The target is a DUF5663 domain-containing protein from Mycobacteriaceae.

Target sequence: MLELDDAFLADVGLAELPATEKKSLLKHLDEELELRVGAALSDSLRDEQLREFESIINRDYETIVDWLEANAPEYRSDKIYQRMAASFVRVPEADLVCEYVSTKWLDVNCPDYKAVVARIFAELMVELHSDAPKLLGKLRS

Starting minibinder: MSVKEKLASFFKSIREAEKLAEELYKELKESGYEDYVEFFERHQEKYGNLPAVEQIRIYIALLALAESE

Here is the predicted structure of the unmutated complex.
Amino acid sequence: MLELDDAFLADVGLAELPATEKKSLLKHLDEELELRVGAALSDSLRDEQLREFESIINRDYETIVDWLEANAPEYRSDKIYQRMAASFVRVPEADLVCEYVSTKWLDVNCPDYKAVVARIFAELMVELHSDAPKLLGKLRS
Amino acid sequence: MSVKEKLASFFKSIREAEKLAEELYKELKESGYEDYVEFFERHQEKYGNLPAVEQIRIYIALLALAESE
């Protein structure tokens, strides 16, 4: 389980940071992780895939239905979809379909996204481990 | 907001949902509970104040974990 938390900071040699500074640093790292992951995923995608993503996240329902018919035509028999629809009975089906498609789109177009996250997480860990003595030195001065 | 920023924001939401779903799945298995709907509703303090979209993403992630067994 890859998490930016107090254990992560301890692993990179920053366990001694005051709590407020740990919180601020973890927020910054979360923002940096988000930025780097987004850049890496977008760089690996074709323009057609990016336009498709943008239509889906903007909830262009005609595009979403066309995508389902082309990529997951049997979605109504998918156990995950069925349980989701049974659990969120007060949510319009259109909104459930949009969310289902969003997650399926990611699986189809970014099948390696967990490896991308793991790589960037490791890069951040190395960078912070290298910088930890400097950061702690500033605190002690 | 660029498509790159939208993709990053979407991925962040998915990762946050996966983290909460892993916590819920561990608790569900430890409790012996099999009713995911009831269990999900009982843990409202962890996610119930989130927008419905985020709650749905947590639920989808929880179901994916349950199906992977």

All structures and binding changes here are computed predictions, not measurements.

What happens when the binder takes on A8S and K19R? Predicted affinity stays about the same. In the binder's first helix, Ala8 only grazes the target's Glu34 and Gly38, whereas serine rests against Glu34 and hydrogen bonds to its backbone. Arg19 lies against the target's Met1 and Glu3, where lysine just brushed Glu3. These added contacts bring no clear benefit, so the starting sequence remains the working design.

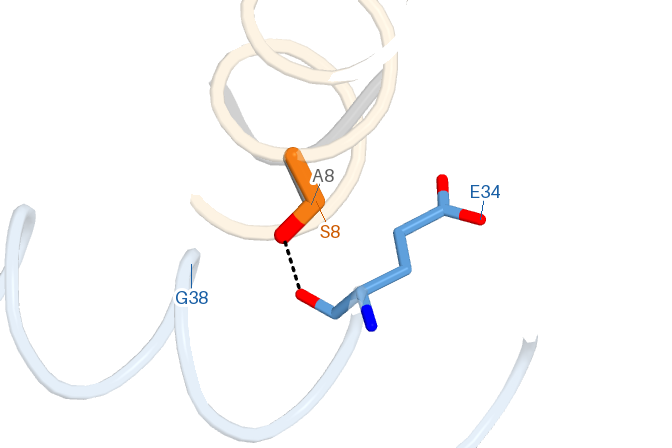
The A8S mutation is shown near target Glu34 and Gly38, with the old side chain gray, the new one orange and target residues blue. In every panel, a dashed line is a polar contact in that particular model; the text goes by what most predictions agree on, which may be fewer bonds.

How does shortening two side chains in that helix, with K12N and E18D, affect the design? The calculation has no real preference. Asn12 still touches the target's Glu34 but gives up lysine's salt bridges to Asp30 and Glu34, while Asp18 preserves the hydrogen bond to target Tyr113. Those bridges seem to be worth little, perhaps because water competes for the charges. Neither mutation is kept.

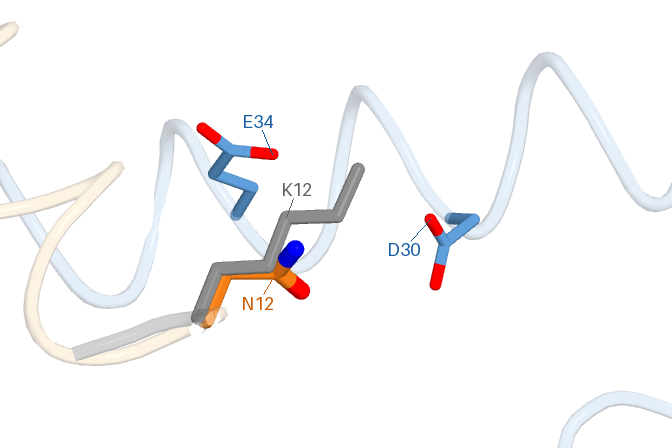
The K12N mutation is shown with target Asp30 and Glu34.

What about reversing a charge with R15E? Predicted affinity is essentially unchanged, and the variant is set aside. Arginine and glutamate both lean on the target's Val117, which suggests that this contact uses the side chain's hydrocarbon stem more than its charged tip.

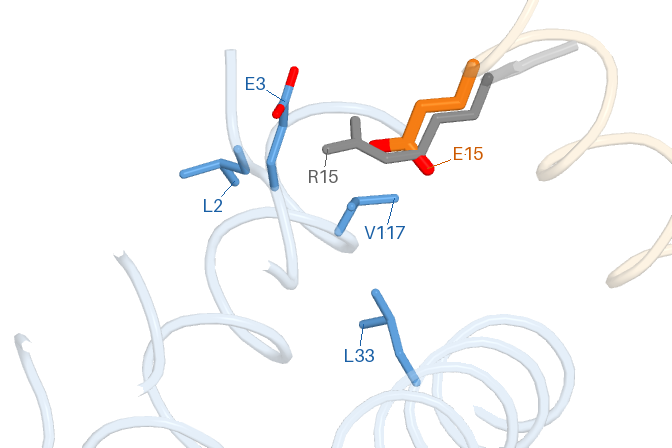
The R15E mutation is shown among target Leu2, Glu3, Leu33 and Val117.

What does an aromatic ring do in the first helix, through L7F? This variant is favored by the calculation. Leu7 sits against the target's Leu41, Ser42 and Phe53. Phenylalanine keeps those neighbors and also reaches Leu45, Trp105, Leu106 and Cys110, apparently filling a hydrophobic pocket that leucine leaves partly empty. Nearby, binder Lys4, Ala8 and Arg15 settle against target Leu50, Gly38 and Glu34, respectively, although binder Lys12 loses its bridge to Glu34. L7F enters the working design.

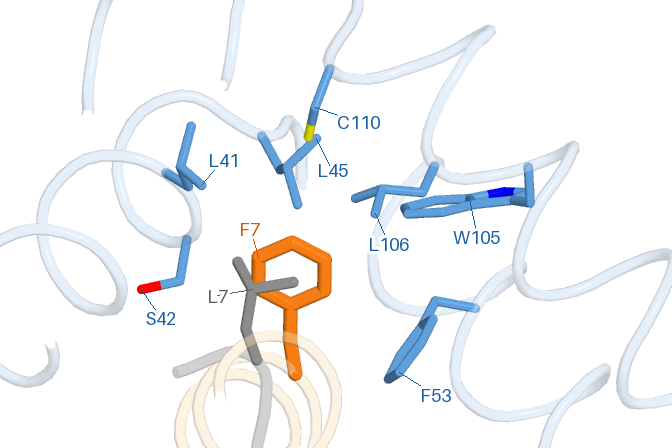
The L7F mutation is shown with target Leu41, Ser42, Leu45, Phe53, Trp105, Leu106 and Cys110.

Does pairing V3I with R15M change the picture? Hardly, as predicted affinity is level with the working design. Ile3 meets the same target residues as valine, Leu50 and Glu54. Met15 stays on target Val117 and trades arginine's salt bridge with Glu34 for a nonpolar contact with Leu33. Binder Lys19 also loses its bridge to Glu34, another hint that these charge pairs are dispensable. The mutations are not carried forward.

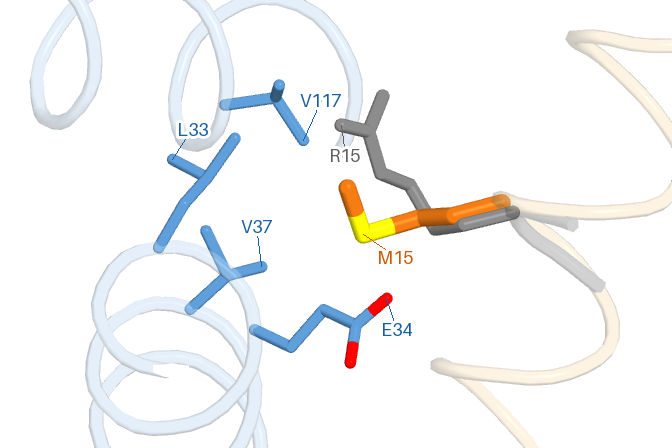
The R15M mutation is shown beside target Leu33, Glu34, Val37 and Val117.

How do F7Y and R15P fare together? They are strongly disfavored by the calculation and are dropped. The variant cannot be placed reliably on the target, so there are no trustworthy new contacts to interpret. Tyrosine may push a hydroxyl into the largely nonpolar pocket around binder Phe7. Proline, which lacks a backbone amide hydrogen, may distort the first helix where Arg15 met target Glu34 and Val117. Either or both could be responsible.

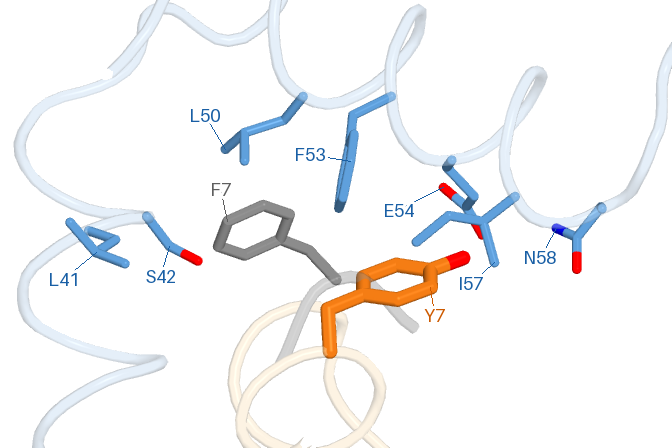
The F7Y mutation is shown with target residues including Leu41, Ser42, Leu50 and Phe53.

What if K4H is combined with F7I? Predicted affinity is lower. Ile7 retains the target's Leu41, Ser42 and Phe53 but no longer reaches Leu45, Trp105, Leu106 or Cys110. His4 touches target Ala39 and hydrogen bonds to Ser42, while losing lysine's contact with Leu50 and its salt bridge to Asp43. An underfilled pocket is a plausible cause, though the two mutations cannot be separated here. The working design keeps Lys4 and Phe7.

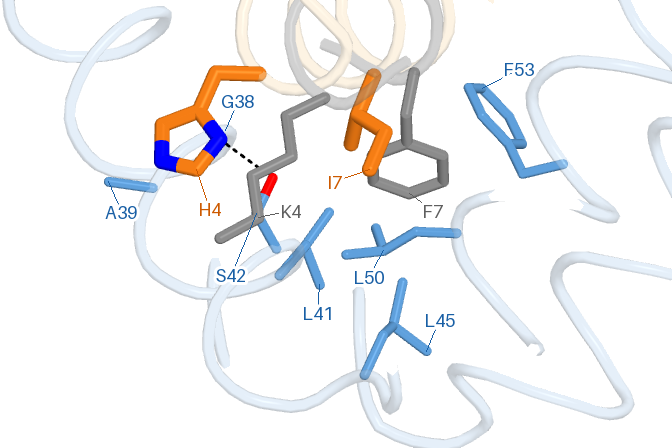
The F7I and K4H mutations are shown with target residues including Ala39, Leu41, Ser42, Leu45, Leu50 and Phe53.

What comes of two nonpolar exchanges, V3I and I14L? The pair is disfavored by the calculation and is not adopted. Ile3 adds a contact with target Phe53, but Leu14 only skims Leu106, against which isoleucine sat firmly. Binder Phe10, Glu18 and Ile60 also lose their packing against target Leu106, Tyr113 and Thr103, respectively. Since V3I was tolerated alongside R15M, suspicion falls on I14L, whose different branching may fit this surface less well.

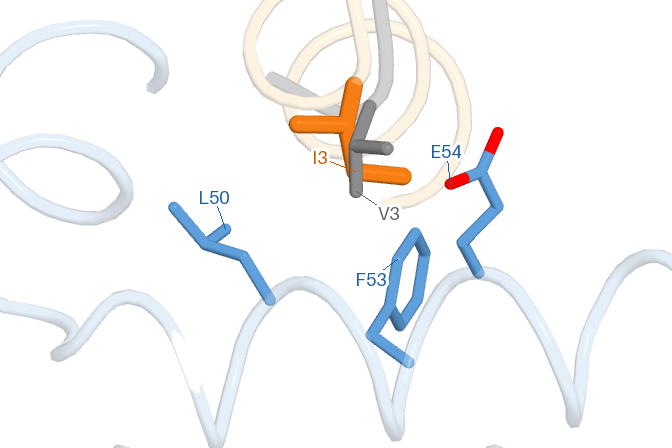
The V3I mutation is shown next to target Leu50, Phe53 and Glu54.

How does the design respond to removing two negative charges with E18F and E67Q? Predicted affinity barely moves. Phe18 gives up glutamate's hydrogen bond and packing with target Tyr113 and finds no lasting partner. In the third helix, Gln67 touches target Ile80 just as glutamate did, while binder Val53 slips off target Glu99. The lost contacts appear nonessential, and the working design stands.

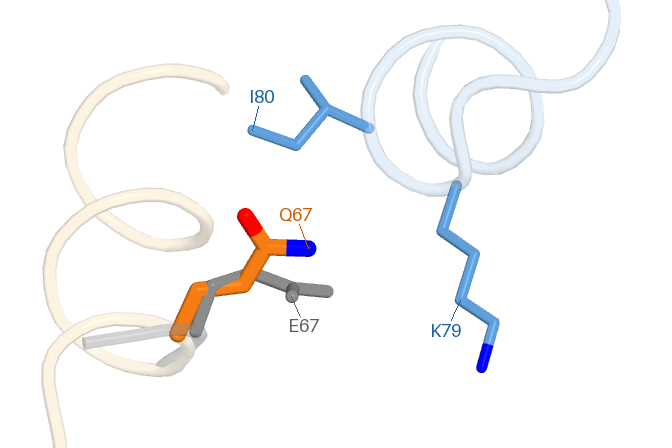
The E67Q mutation is shown with target Lys79 and Ile80.

Does a small polar residue in the third helix, from V53S, make a difference? It is neither favored nor disfavored by the calculation. Serine lies against target Glu99 as valine does, so this contact does not seem to need a hydrophobic side chain. Val53 stays.

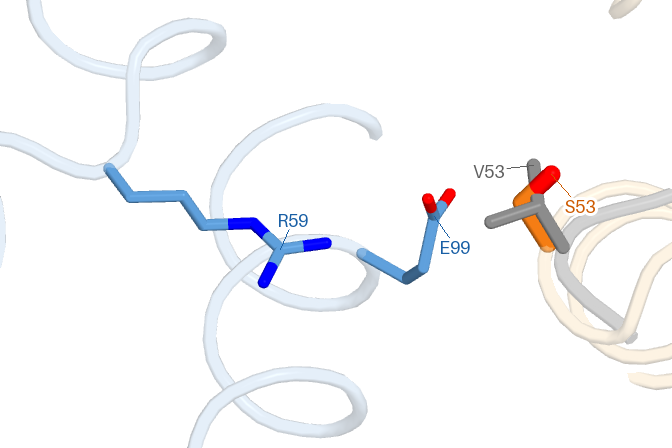
The V53S mutation is shown near target Arg59 and Glu99.

What happens when F7I is joined by R57K? Predicted affinity is far lower, and both are discarded. Ile7 again reaches only the target's Leu41, Ser42 and Phe53. In the third helix, Arg57 formed a salt bridge with target Glu99, which lysine scarcely contacts despite carrying the same charge. The drop is larger than with K4H and F7I, hinting that arginine's reach and broad charged group matter, although R57K is not tested alone.

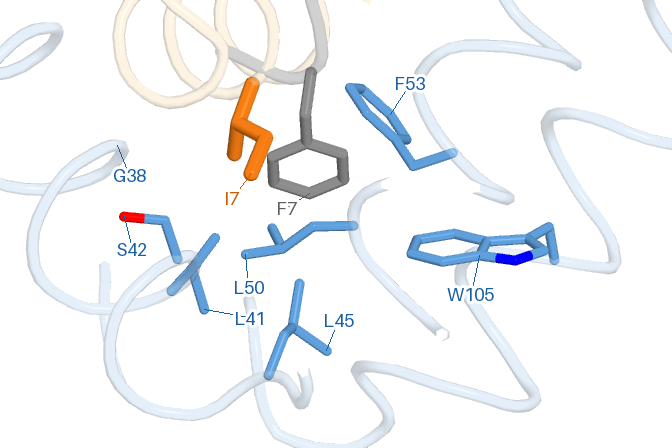
The F7I mutation is shown with target residues including Leu41, Ser42, Leu45, Phe53 and Trp105.

And if two nonpolar residues turn polar, with A8Q and L63D? Predicted affinity is higher. Gln8 keeps alanine's contact with target Gly38 and adds a hydrogen bond to Ser42. In the third helix, Leu63 lay against target Ile80 and Arg83; aspartate stays on Ile80 and forms a salt bridge with Arg83. Binder Tyr36 also gains a hydrogen bond to that arginine, and binder Tyr59 meets Ile80, though binder Phe11 and Glu67 part from target Val117 and Ile80. Each mutation gives a polar target residue a complementary partner, so either could explain the gain. Both join the working design.

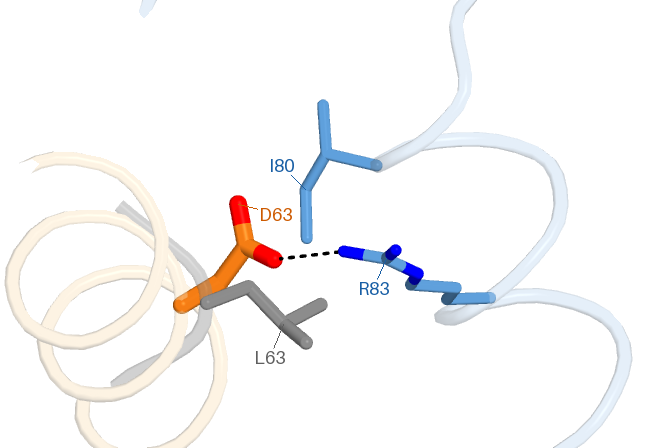
The L63D mutation is shown with target Ile80 and Arg83.

What is the effect of F7V on its own? It is heavily disfavored by the calculation. Valine touches only the target's Phe53, abandoning Leu41, Ser42, Leu45, Trp105 and Leu106. With no accompanying mutation, this is direct support for the idea that the pocket needs a large side chain to fill it. Phe7 is retained.

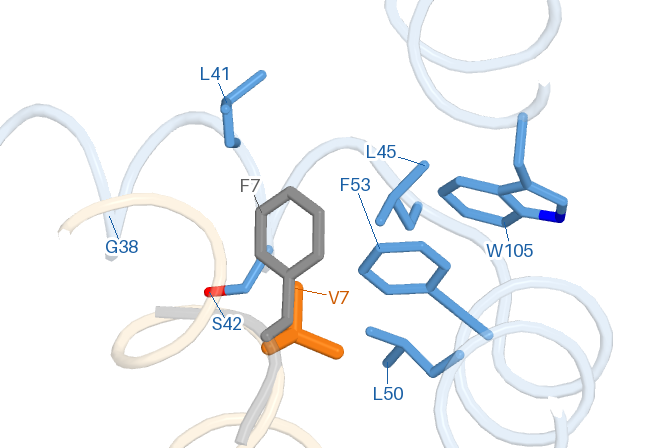
The F7V mutation is shown among target residues including Leu41, Ser42, Leu45, Phe53 and Trp105.

How does exchanging a charge for a ring, with R57Y, turn out? Predicted affinity is much lower. Tyrosine lies against target Thr103 and Leu106 and hydrogen bonds to the backbone of Ser102, but the salt bridge to Glu99 is gone. Other third-helix residues gain contacts, while binder Lys6, Ile14 and Tyr36 lose their interactions with target Glu54, Leu106 and Arg83, respectively. The new contacts apparently cannot make up for these losses. Both replacements tried at position 57 break the Glu99 bridge, which points to that pairing as important, and Arg57 stays.

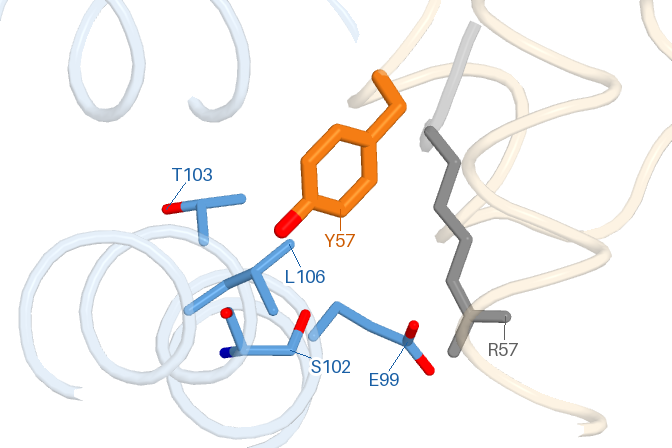
The R57Y mutation is shown with target Glu99, Ser102, Thr103 and Leu106.

What does a longer side chain in the third helix bring, through A64R? The calculation rates it about even with the working design. Ala64 has no consistent contact with the target. Arginine reaches a salt bridge with target Asp107 but also comes near the positive Lys104, so attraction and repulsion may cancel. The mutation is left out.

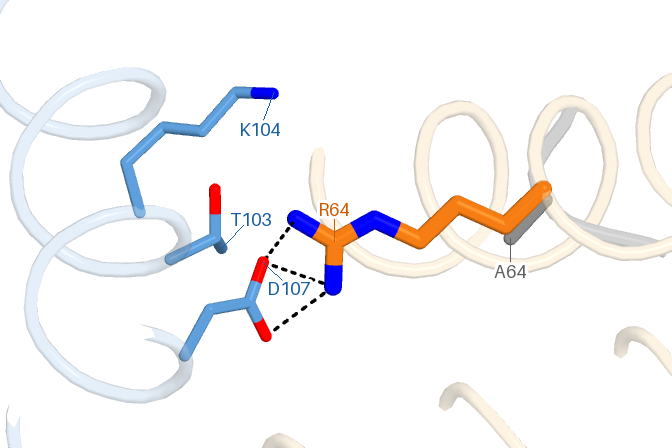
The A64R mutation is shown near target Thr103, Lys104 and Asp107.

Does enlarging a ring in the second helix with Y36W matter? Predicted affinity holds roughly steady, and Tyr36 is kept. Tryptophan makes only glancing contact with target Arg83, losing tyrosine's hydrogen bond, and binder Glu67 loses its bridge to the same residue. These may be secondary interactions when binder Asp63 is there to pair with Arg83.

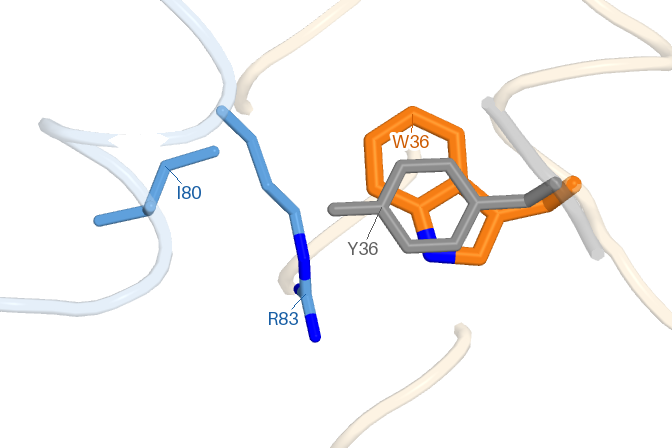
The Y36W mutation is shown beside target Ile80 and Arg83.

What about a charge reversal in the second helix, E41K? There is no appreciable shift in predicted affinity. Glu41 just brushes target Ser87, and lysine has no stable partner, so the position probably lies too far toward the edge for its charge to count. The working design is unchanged.

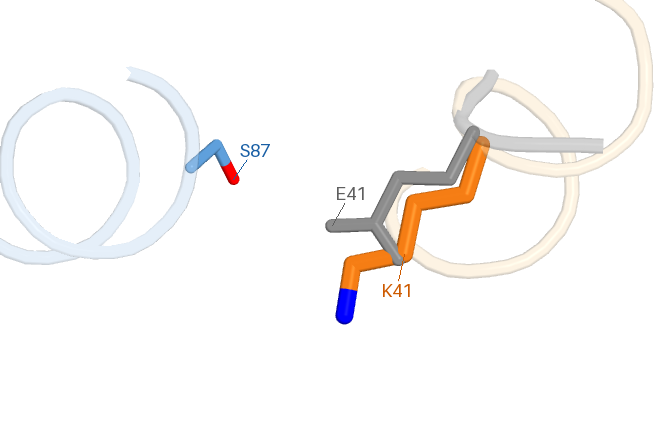
The E41K mutation is shown with target Ser87.

The best design overall carries L7F, A8Q and L63D. It is strongly favored by the calculation over the starting binder, and its interface is predicted with confidence.

Final sequence: MSVKEKFQSFFKSIREAEKLAEELYKELKESGYEDYVEFFERHQEKYGNLPAVEQIRIYIALDALAESE

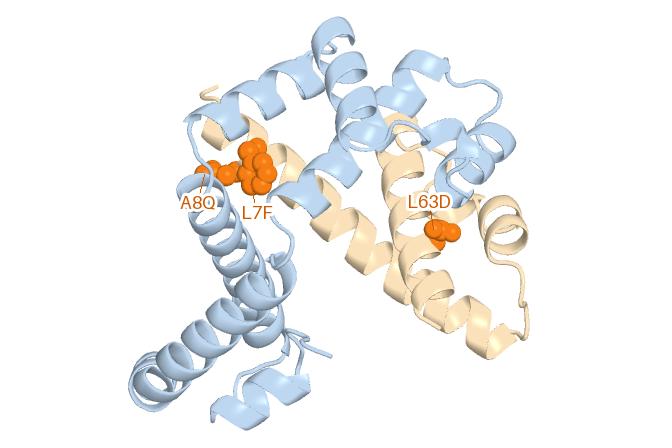
The whole final complex is shown with the target pale blue, the binder pale orange and the side chains that differ from the start as orange spheres.

The predictions favor a binder that holds this target mainly through its first and third helices. On the first, position 7 does best with phenylalanine, a large nonpolar ring for the pocket lined by target Leu41, Leu45, Phe53, Trp105 and Leu106. Binder Phe10, Phe11 and Ile14 extend that hydrophobic face around Leu106. Isoleucine appears preferable to leucine at 14, while the roles of positions 10 and 11 rest on modelled contacts alone.

On the third helix, the predictions favor arginine at 57, opposite target Glu99. Binder Ile56, Tyr59 and Ile60, also never varied, cover the target surface around Met84 and Phe88. Aspartate at 63, facing target Arg83, and glutamine at 8, facing target Ser42, are favored as a pair.

The changes to avoid are smaller aliphatic residues at binder position 7 and replacements at 57 that break the salt bridge, along with the combination of tyrosine at 7 and proline at 15. The substitutions tried at binder positions 12, 18, 19, 36, 41, 53, 64 and 67 leave predicted affinity about where it was. An extra contact at the margins therefore seems to be worth much less than a filled pocket and a well-placed charge pair.